The target is a HicA-family addiction module toxin from Candidatus Wolfebacteria.

Target sequence: MKKLFVNTKSTSSSELEHIARKCDFRVVQGKKHTKIETTDGVFITTVPRHAKIKREVAKEIVKRMNEHGAGIEYI

Starting nanobody binder, numbered sequentially: QVQLVESGGGLVQAGGSLRLSCAASGATSSLFARTWFRQAPGKEREFVAAVDIDGGDTTYLPSVKGRFTISRDNAKNTVYLQMSSLKPEDTAVYYCGGVRWNPREGVYEVSYWGQGTQVTVSS

Predicted starting complex, target first:
Amino acid sequence: MKKLFVNTKSTSSSELEHIARKCDFRVVQGKKHTKIETTDGVFITTVPRHAKIKREVAKEIVKRMNEHGAGIEYI
Amino acid sequence: QVQLVESGGGLVQAGGSLRLSCAASGATSSLFARTWFRQAPGKEREFVAAVDIDGGDTTYLPSVKGRFTISRDNAKNTVYLQMSSLKPEDTAVYYCGGVRWNPREGVYEVSYWGQGTQVTVSS
């Protein structure tokens, strides 16, 4: 049984996008922001384009993915 | 290889307390975090709590926050789950886990599991 974790003290946009893809979400590049969507196009959240995401922003992104069934844990 | 062994499960009445232990051995320096999950009959394994290797940060399942406390004893390489104000819905097999970076998959994941310890809360 595989349970994914995010280290919210040290995570990047590309790590969160990678995790989203592993959860079978779509990662869609917008003009200003990257978006995470369900496979049928329902908006989940945006991801800022940074090498280091603020901890509280990373937590919120994970929580939004979990609201759509991702099952990601974090510290 | 990391081995994890849970202990401390048992039967307890509602409102009571119980302390679970998870002893670790082997190459434990590779772990990012130690965690507890639980599994009730017919349900998926559910996250309960985690603590990072240095003990500075914790995360809890909302329904147990304020009732359960995860802690570490570095000298014994052991993680505890202090459970209080127990409810019948806390009845489950409790598993400890070791979280590690998987370089092949590019994620942190629970790479090691113990065999579990039963907690039964009677009304």
């Amino acid at each position: 049984m595989k349970k994914l974790f995010v280290n919210t003290k040290s995570t990047s946009s590309s790590e969160l996008e990678h995790i989203a893809r592993k959860c079978d979400f779509r990662v869609v590049q917008g003009k200003k922001h990257t978006k995470i969507e369900t496979t049928d196009g329902v908006f989940i959240t945006t991801v800022p384009r940074h090498a280091k995401i603020k901890r509280e922003v990373a937590k919120e992104i994970v929580k939004r993915m979990n609201e759509h069934g991702a099952g990601i844990e974090y510290i | 290889q990391v081995q994890l062994v849970e202990s401390g499960g048992g039967l307890v009445q509602a409102g009571g307390s119980l302390r679970l232990s998870c002893a670790a051995s082997g190459a434990t320096s590779s772990l990012f975090a130690r965690t507890w999950f639980r599994q009730a009959p017919g349900k998926e394994r559910e996250f309960v709590a985690a603590v990072d290797i240095d003990g500075g940060d914790t995360t809890y399942l909302p329904s147990v926050k304020g009732r359960f406390t995860i802690s570490r004893d570095n000298a014994k390489n052991t993680v505890y789950l202090q459970m209080s104000s127990l409810k019948p819905e806390d009845t489950a097999v409790y598993y400890c886990g070791g979280v590690r970076w998987n370089p092949r998959e590019g994620v942190y994941e629970v790479s090691y599991w113990g065999q579990g310890t039963q907690v039964t809360v009677s009304s």

All structures and binding effects here are computed estimates that still need experimental confirmation.

Binder D52, in CDR2, touches target I75 and forms a salt bridge with K9, while G106, in CDR3, grazes target H18. Does D52F+G106R enhance predicted binding?

Result: Yes, and this candidate becomes the current lead. F52 lies against target strand residues F5, E73, Y74 and I75, and R106 hydrogen-bonds to helical H18. Binder F32 also gains target F5 and V6. A ring plausibly suits this largely nonpolar patch better than a charge, though either mutation could contribute.

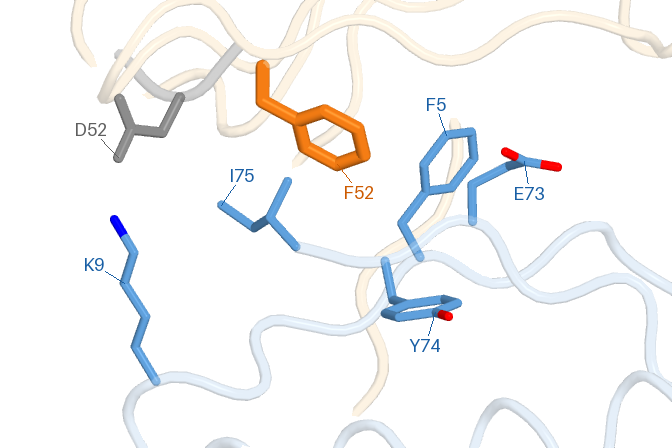
D52F, old side chain gray and new orange, with target F5, K9 and E73–I75 in blue. Dashes in these pictures mark polar contacts in a single prediction; only those that persist from model to model count as bonds in the text.

Binder F32, in CDR1, covers target F5, V6, N7 and I75, and E105, in CDR3, pairs with target K22. What happens to predicted affinity with F32R+E105Q?

Result: It falls sharply. No reliable complex emerges, so contacts offer no explanation, though arginine may suit the greasy patch poorly.

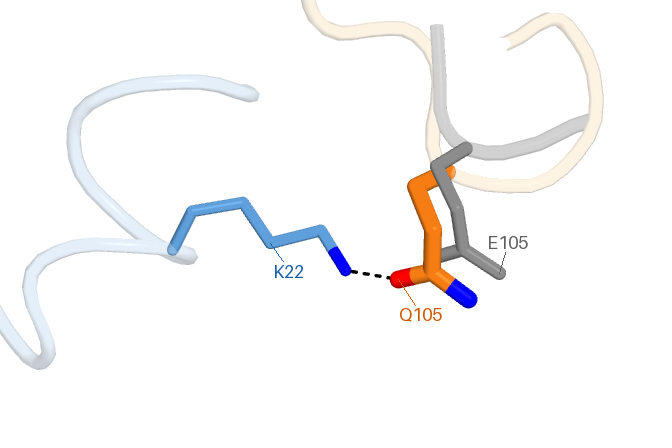
E105Q with target K22.

Binder F52 spans target F5 and E73–I75, and D57, also in CDR2, touches I75. Would F52L+D57Y be a better or worse order than the current lead?

Result: Much worse, by prediction. L52 keeps only target I75, Y57 skims R55, and binder F32 loses target F5 and V6. Leucine probably lacks the ring's breadth.

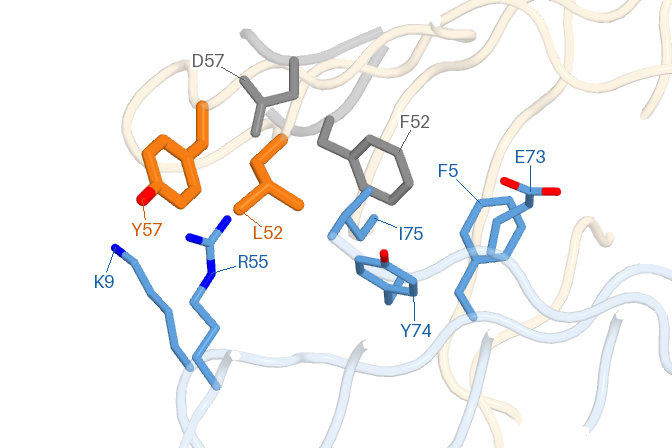
F52L+D57Y with target F5, K9, R55 and E73–I75.

Binder F52 covers the target's strands and R106 hydrogen-bonds to its H18. Is F52R+R106G predicted to be affinity-enhancing, affinity-reducing or neutral?

Result: Strongly affinity-reducing. R52 hydrogen-bonds to target N7 and the I75 backbone but leaves F5 and sits near positive K9, while G106 hardly reaches H18. Lost packing and charge repulsion may both matter.

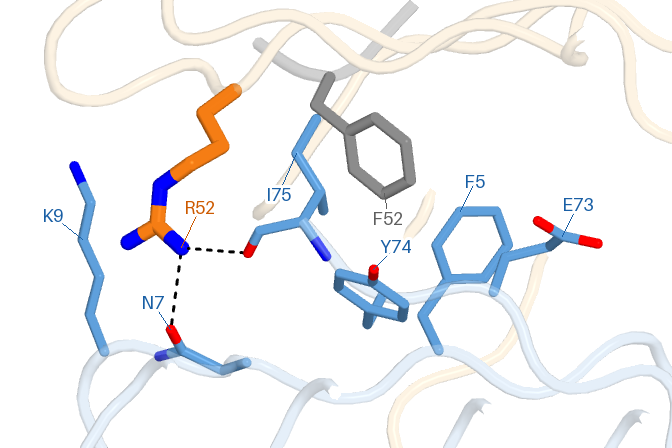
F52R with target F5, N7, K9 and E73–I75.

Binder D57 touches target I75, and E109, in CDR3, forms a salt bridge with target K2. Does D57I+E109M enhance predicted binding?

Result: Yes, and the current lead now carries both mutations alongside F52 and R106. I57 rests on target I75, M109 brushes M1, K3 and F5, and binder D54 gains a salt bridge with target K9. Isoleucine seems a better neighbor for I75 than aspartate, but neither mutation is isolated.

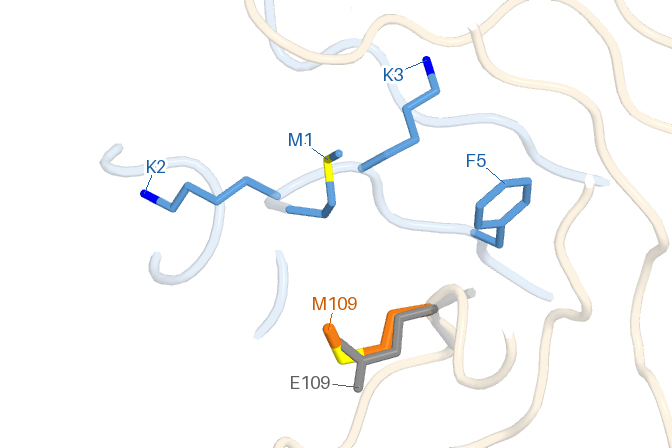
E109M with target M1, K2, K3 and F5.

In the binder's CDR3, V99 touches target F5 and V107 touches L4. What happens to modelled affinity with V99W+V107L?

Result: It drops steeply, and the binder cannot be placed reliably. Larger side chains may crowd the target's strand, but there are no contacts to confirm this.

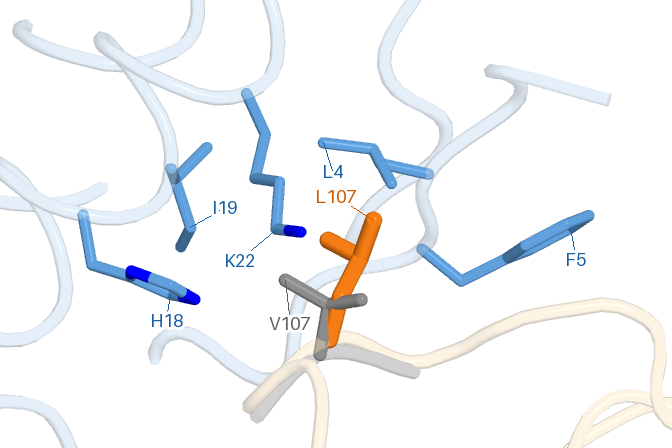
V107L, laid onto the current lead's pose, with target L4, F5, H18, I19 and K22.

Binder T59, in CDR2, hydrogen-bonds to target E73, as R106 does to H18. Should T59V+R106N bind better or worse than the current lead?

Result: Worse, in the model. V59 touches target E73 without a hydroxyl to bond with it, a likely cost. N106 still contacts target H18, now through a backbone hydrogen bond.

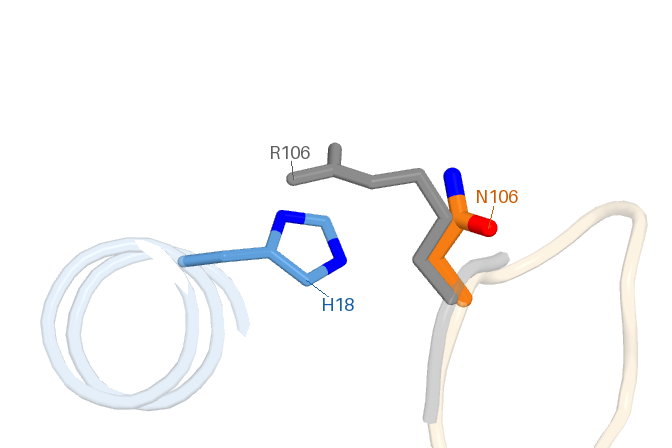
R106N with target H18.

Binder F52 spans target F5 and E73–I75, and M109 lightly touches M1, K3 and F5. How would you classify the predicted effect of F52V+M109E?

Result: Strongly affinity-reducing. V52 reaches only target I75, and binder F32 again loses target F5 and V6. E109 does not recover its salt bridge. Valine appears too small to replace the ring.

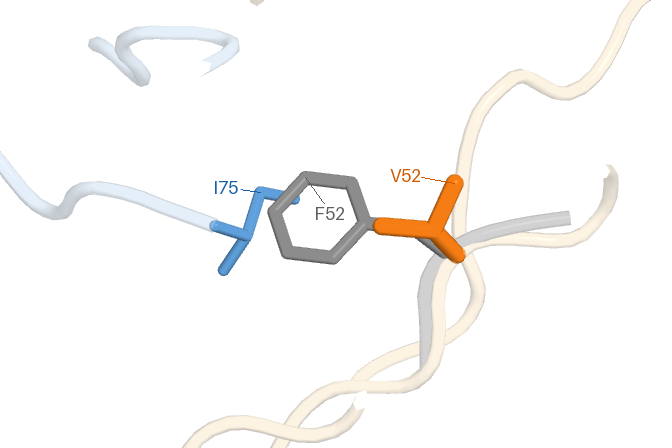
F52V with target I75, the old binder laid onto the new pose.

Binder A50, in CDR2, grazes target F5, and V99 rests against it. Does A50E+V99F enhance predicted binding?

Result: No, it greatly reduces it. The binder docks differently, with E50 hydrogen-bonding to target H18 and F99 against S14 and H18. The space around target F5 may not accept added charge or bulk.

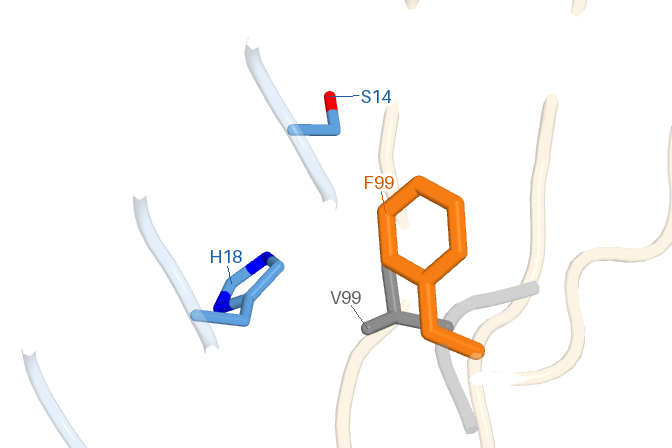
V99F with target S14 and H18, the old binder laid onto the new pose.

Binder T59 hydrogen-bonds to target E73, and E105 forms a salt bridge with K22. What happens to computed affinity with T59Y+E105Q?

Result: It falls. Y59 lies against target E73 and Y74 and bonds to the Y74 backbone, Q105 hydrogen-bonds to K22, and binder F47 loses target F5. The new bonds apparently do not replace the E73 bond and the charge pair.

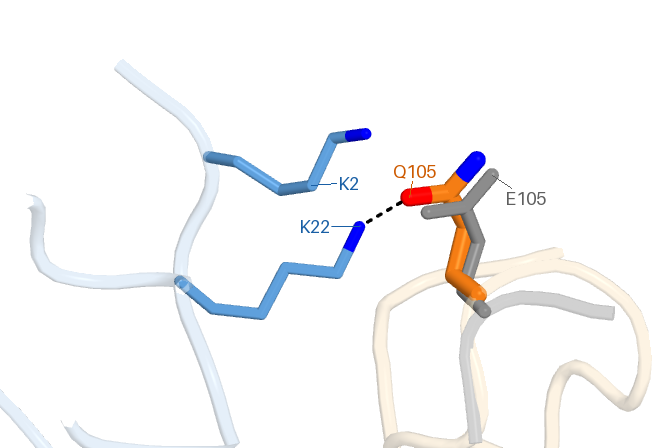
E105Q with target K2 and K22.

Binder F52 covers target F5 and E73–I75, while Y108, in CDR3, leans on F5 and pairs with it backbone to backbone. Would F52V+Y108F be a better or worse order than the current lead?

Result: Predicted binding is far worse, with no dependable pose. V52 appears in an earlier poor candidate, so losing the tyrosine hydroxyl cannot be singled out.

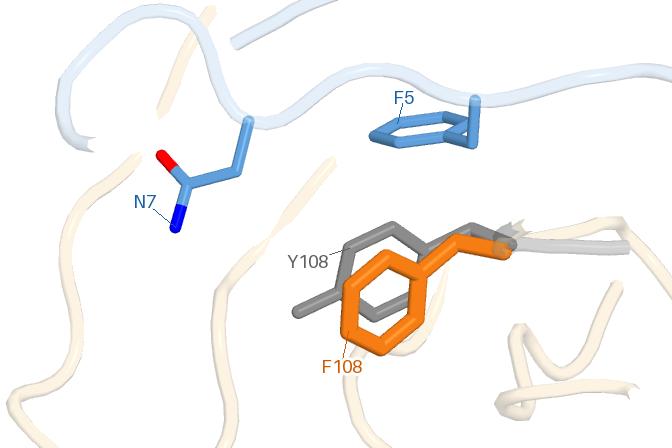
Y108F with target F5 and N7.

Binder Y108 holds target F5 by ring and backbone, and V110, also in CDR3, brushes it. Is Y108H+V110S expected to enhance affinity, reduce it or be neutral?

Result: It is expected to reduce it greatly. H108 only grazes target K3 and F5, losing the backbone bond, and S110 makes no lasting contact. Salt bridges to target K9 and K22 also vanish, suggesting a wider loosening.

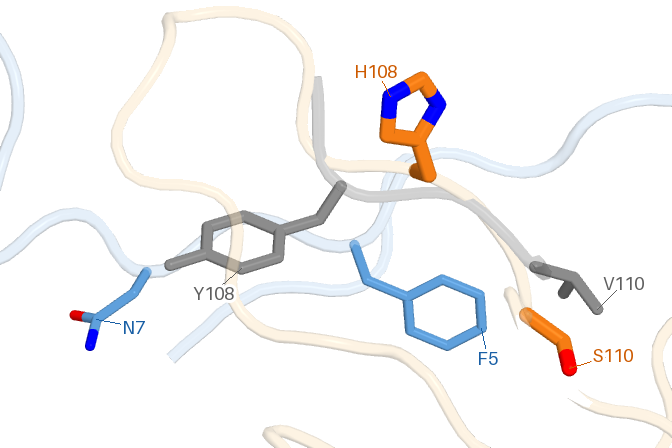
Y108H+V110S with target F5 and N7.

Binder F32 touches target F5, V6, N7 and I75, and E105 engages H18 and K22. Does F32L+E105L enhance predicted binding?

Result: No, it reduces it. L32 retains only target N7, and L105 keeps a backbone bond to H18 but loses K22. Thinner packing and the missing salt bridge probably both cost something.

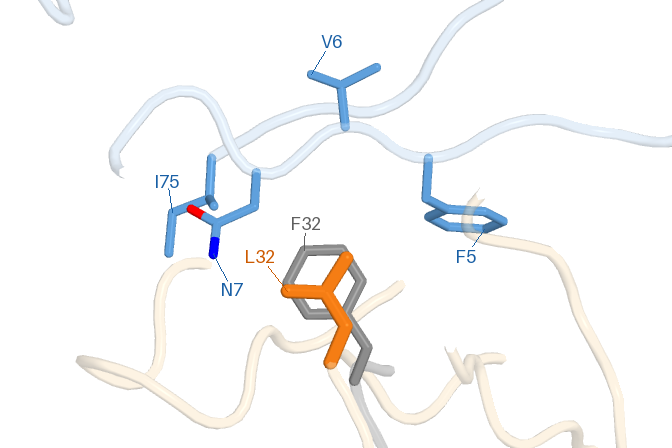
F32L with target F5, V6, N7 and I75.

Binder F32 links target F5–N7 with I75, and V107 sits against L4. What happens to predicted affinity with F32M+V107S?

Result: It falls. M32 keeps target F5–N7 but misses I75, and S107 touches K22 instead of L4. Each gives up a hydrophobic contact, which may explain the decline.

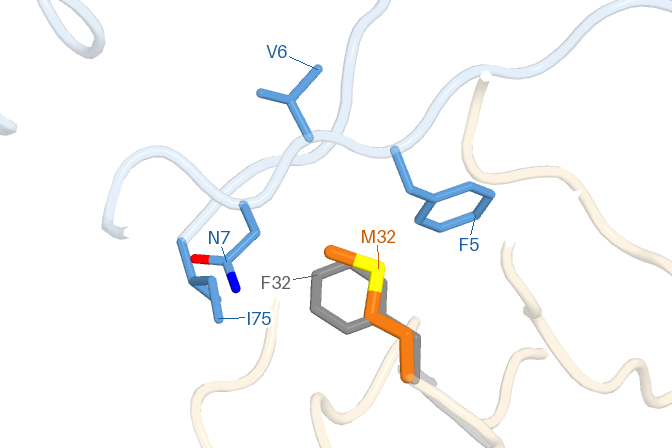
F32M with target F5, V6, N7 and I75.

Binder F52 and Y108 both touch target F5, with F52 also reaching E73–I75. Should F52M+Y108M bind better or worse than the current lead?

Result: Far worse, by prediction, and no trustworthy complex forms. Flexible methionines may substitute poorly for flat rings, though contacts cannot show this.

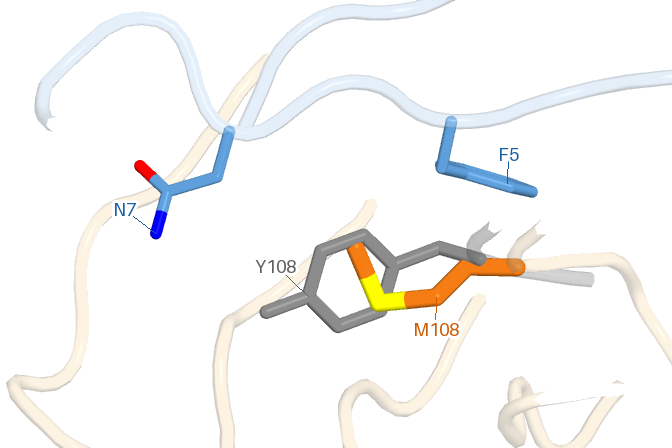
Y108M with target F5 and N7.

Binder F52 lies across target F5 and E73–I75, and V110 skims F5. How would you classify the modelled effect of F52N+V110L?

Result: Strongly affinity-reducing. N52 touches target I75 and bonds to its backbone but abandons the rest of the patch, while L110 still only skims F5. A hydrogen bond seems a poor trade for broad packing.

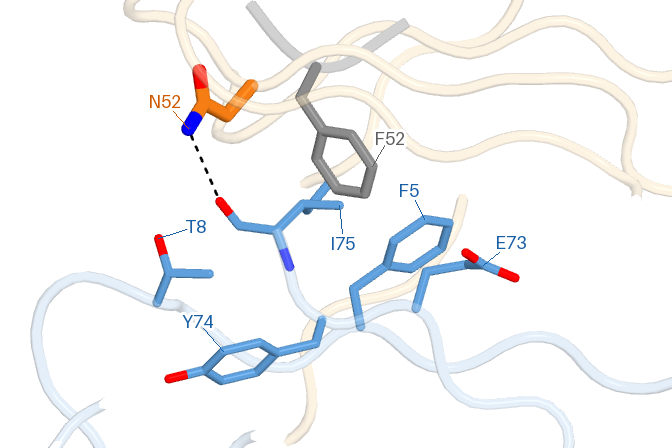
F52N with target F5, T8 and E73–I75.

Binder F32 contacts target F5–N7 and I75, and I57 also contacts I75. Does F32W+I57W enhance predicted binding?

Result: No, it reduces it. Both tryptophans keep the same partners, while binder F52 loses target Y74. Crowding is possible, but the contacts explain little.

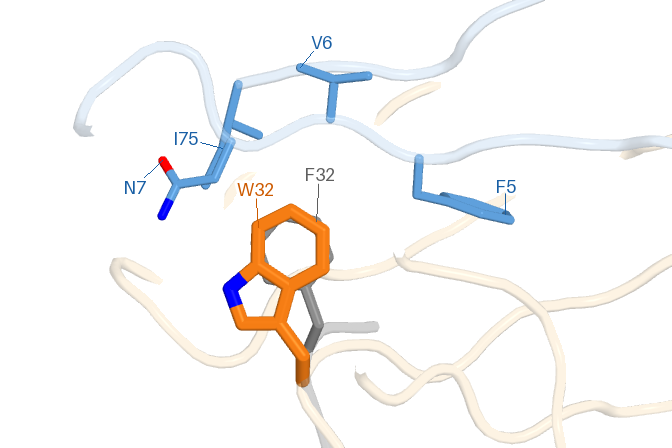
F32W with target F5, V6, N7 and I75.

Binder R106 hydrogen-bonds to target H18, and Y108 grips F5. What happens to computed affinity with R106N+Y108E?

Result: It falls sharply. N106 shifts to bond with target N7, S10 and E15, while E108 keeps the backbone bond to F5 without the packing. Salt bridges to target K9 and K22 disappear. N106 stays at H18 in an earlier candidate that retains Y108, hinting that the ring helps position CDR3.

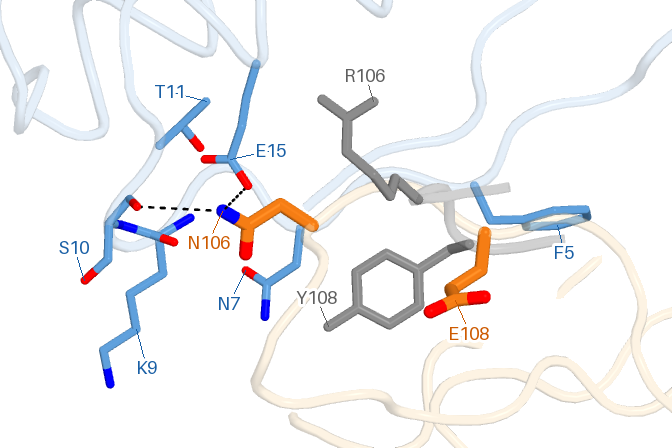
R106N+Y108E with target F5, N7, K9, S10, T11 and E15, the old binder laid onto the new pose.

Binder F52 covers target F5 and E73–I75, and Y108 pairs with F5. Would F52Y+Y108T be a better or worse order than the current lead?

Result: Predicted binding is much worse, and the binder's placement is unreliable. With the ring at 108 also gone, this says little about tyrosine at 52 alone.

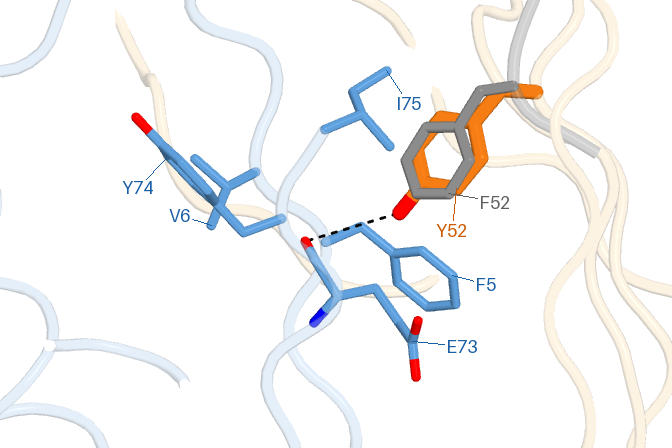
F52Y with target F5, V6 and E73–I75.

The best design overall is D52F+D57I+G106R+E109M, with a confidently modelled interface and far better predicted binding than the start.

Final sequence: QVQLVESGGGLVQAGGSLRLSCAASGATSSLFARTWFRQAPGKEREFVAAVFIDGGITTYLPSVKGRFTISRDNAKNTVYLQMSSLKPEDTAVYYCGGVRWNPRERVYMVSYWGQGTQVTVSS

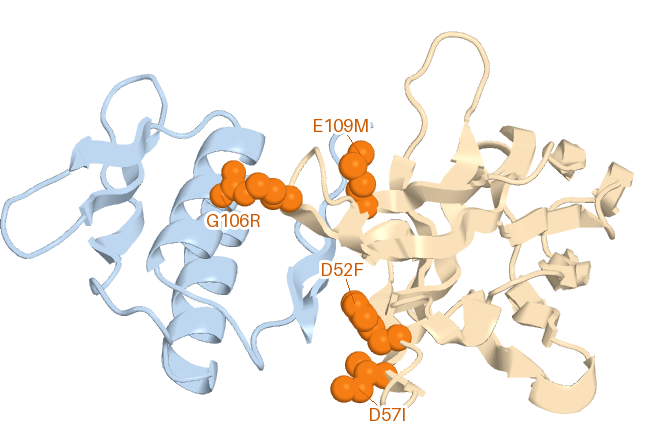
The final complex, target pale blue and binder pale orange, with side chains that differ from the start as orange spheres.

The predictions favor a binder that covers target F5 and I75 with well-fitted hydrophobic side chains. That means phenylalanine at binder positions 32 and 52, supported by framework F47, and tyrosine at 108, whose backbone pairs with target F5. Compact nonpolar residues suit binder positions 50, 57, 99 and 107. Around this core, the favored polar contacts join binder D54 to target K9, T59 to E73, E105 to K22 and R106 to H18. Binder M109 is carried forward but makes only light contact.

The predictions disfavor shrinking or charging the aromatic positions, enlarging the valines at 99 and 107, and removing the bonds to target E73 and K22. Because mutations are always tested in pairs, each single-position preference remains an inference.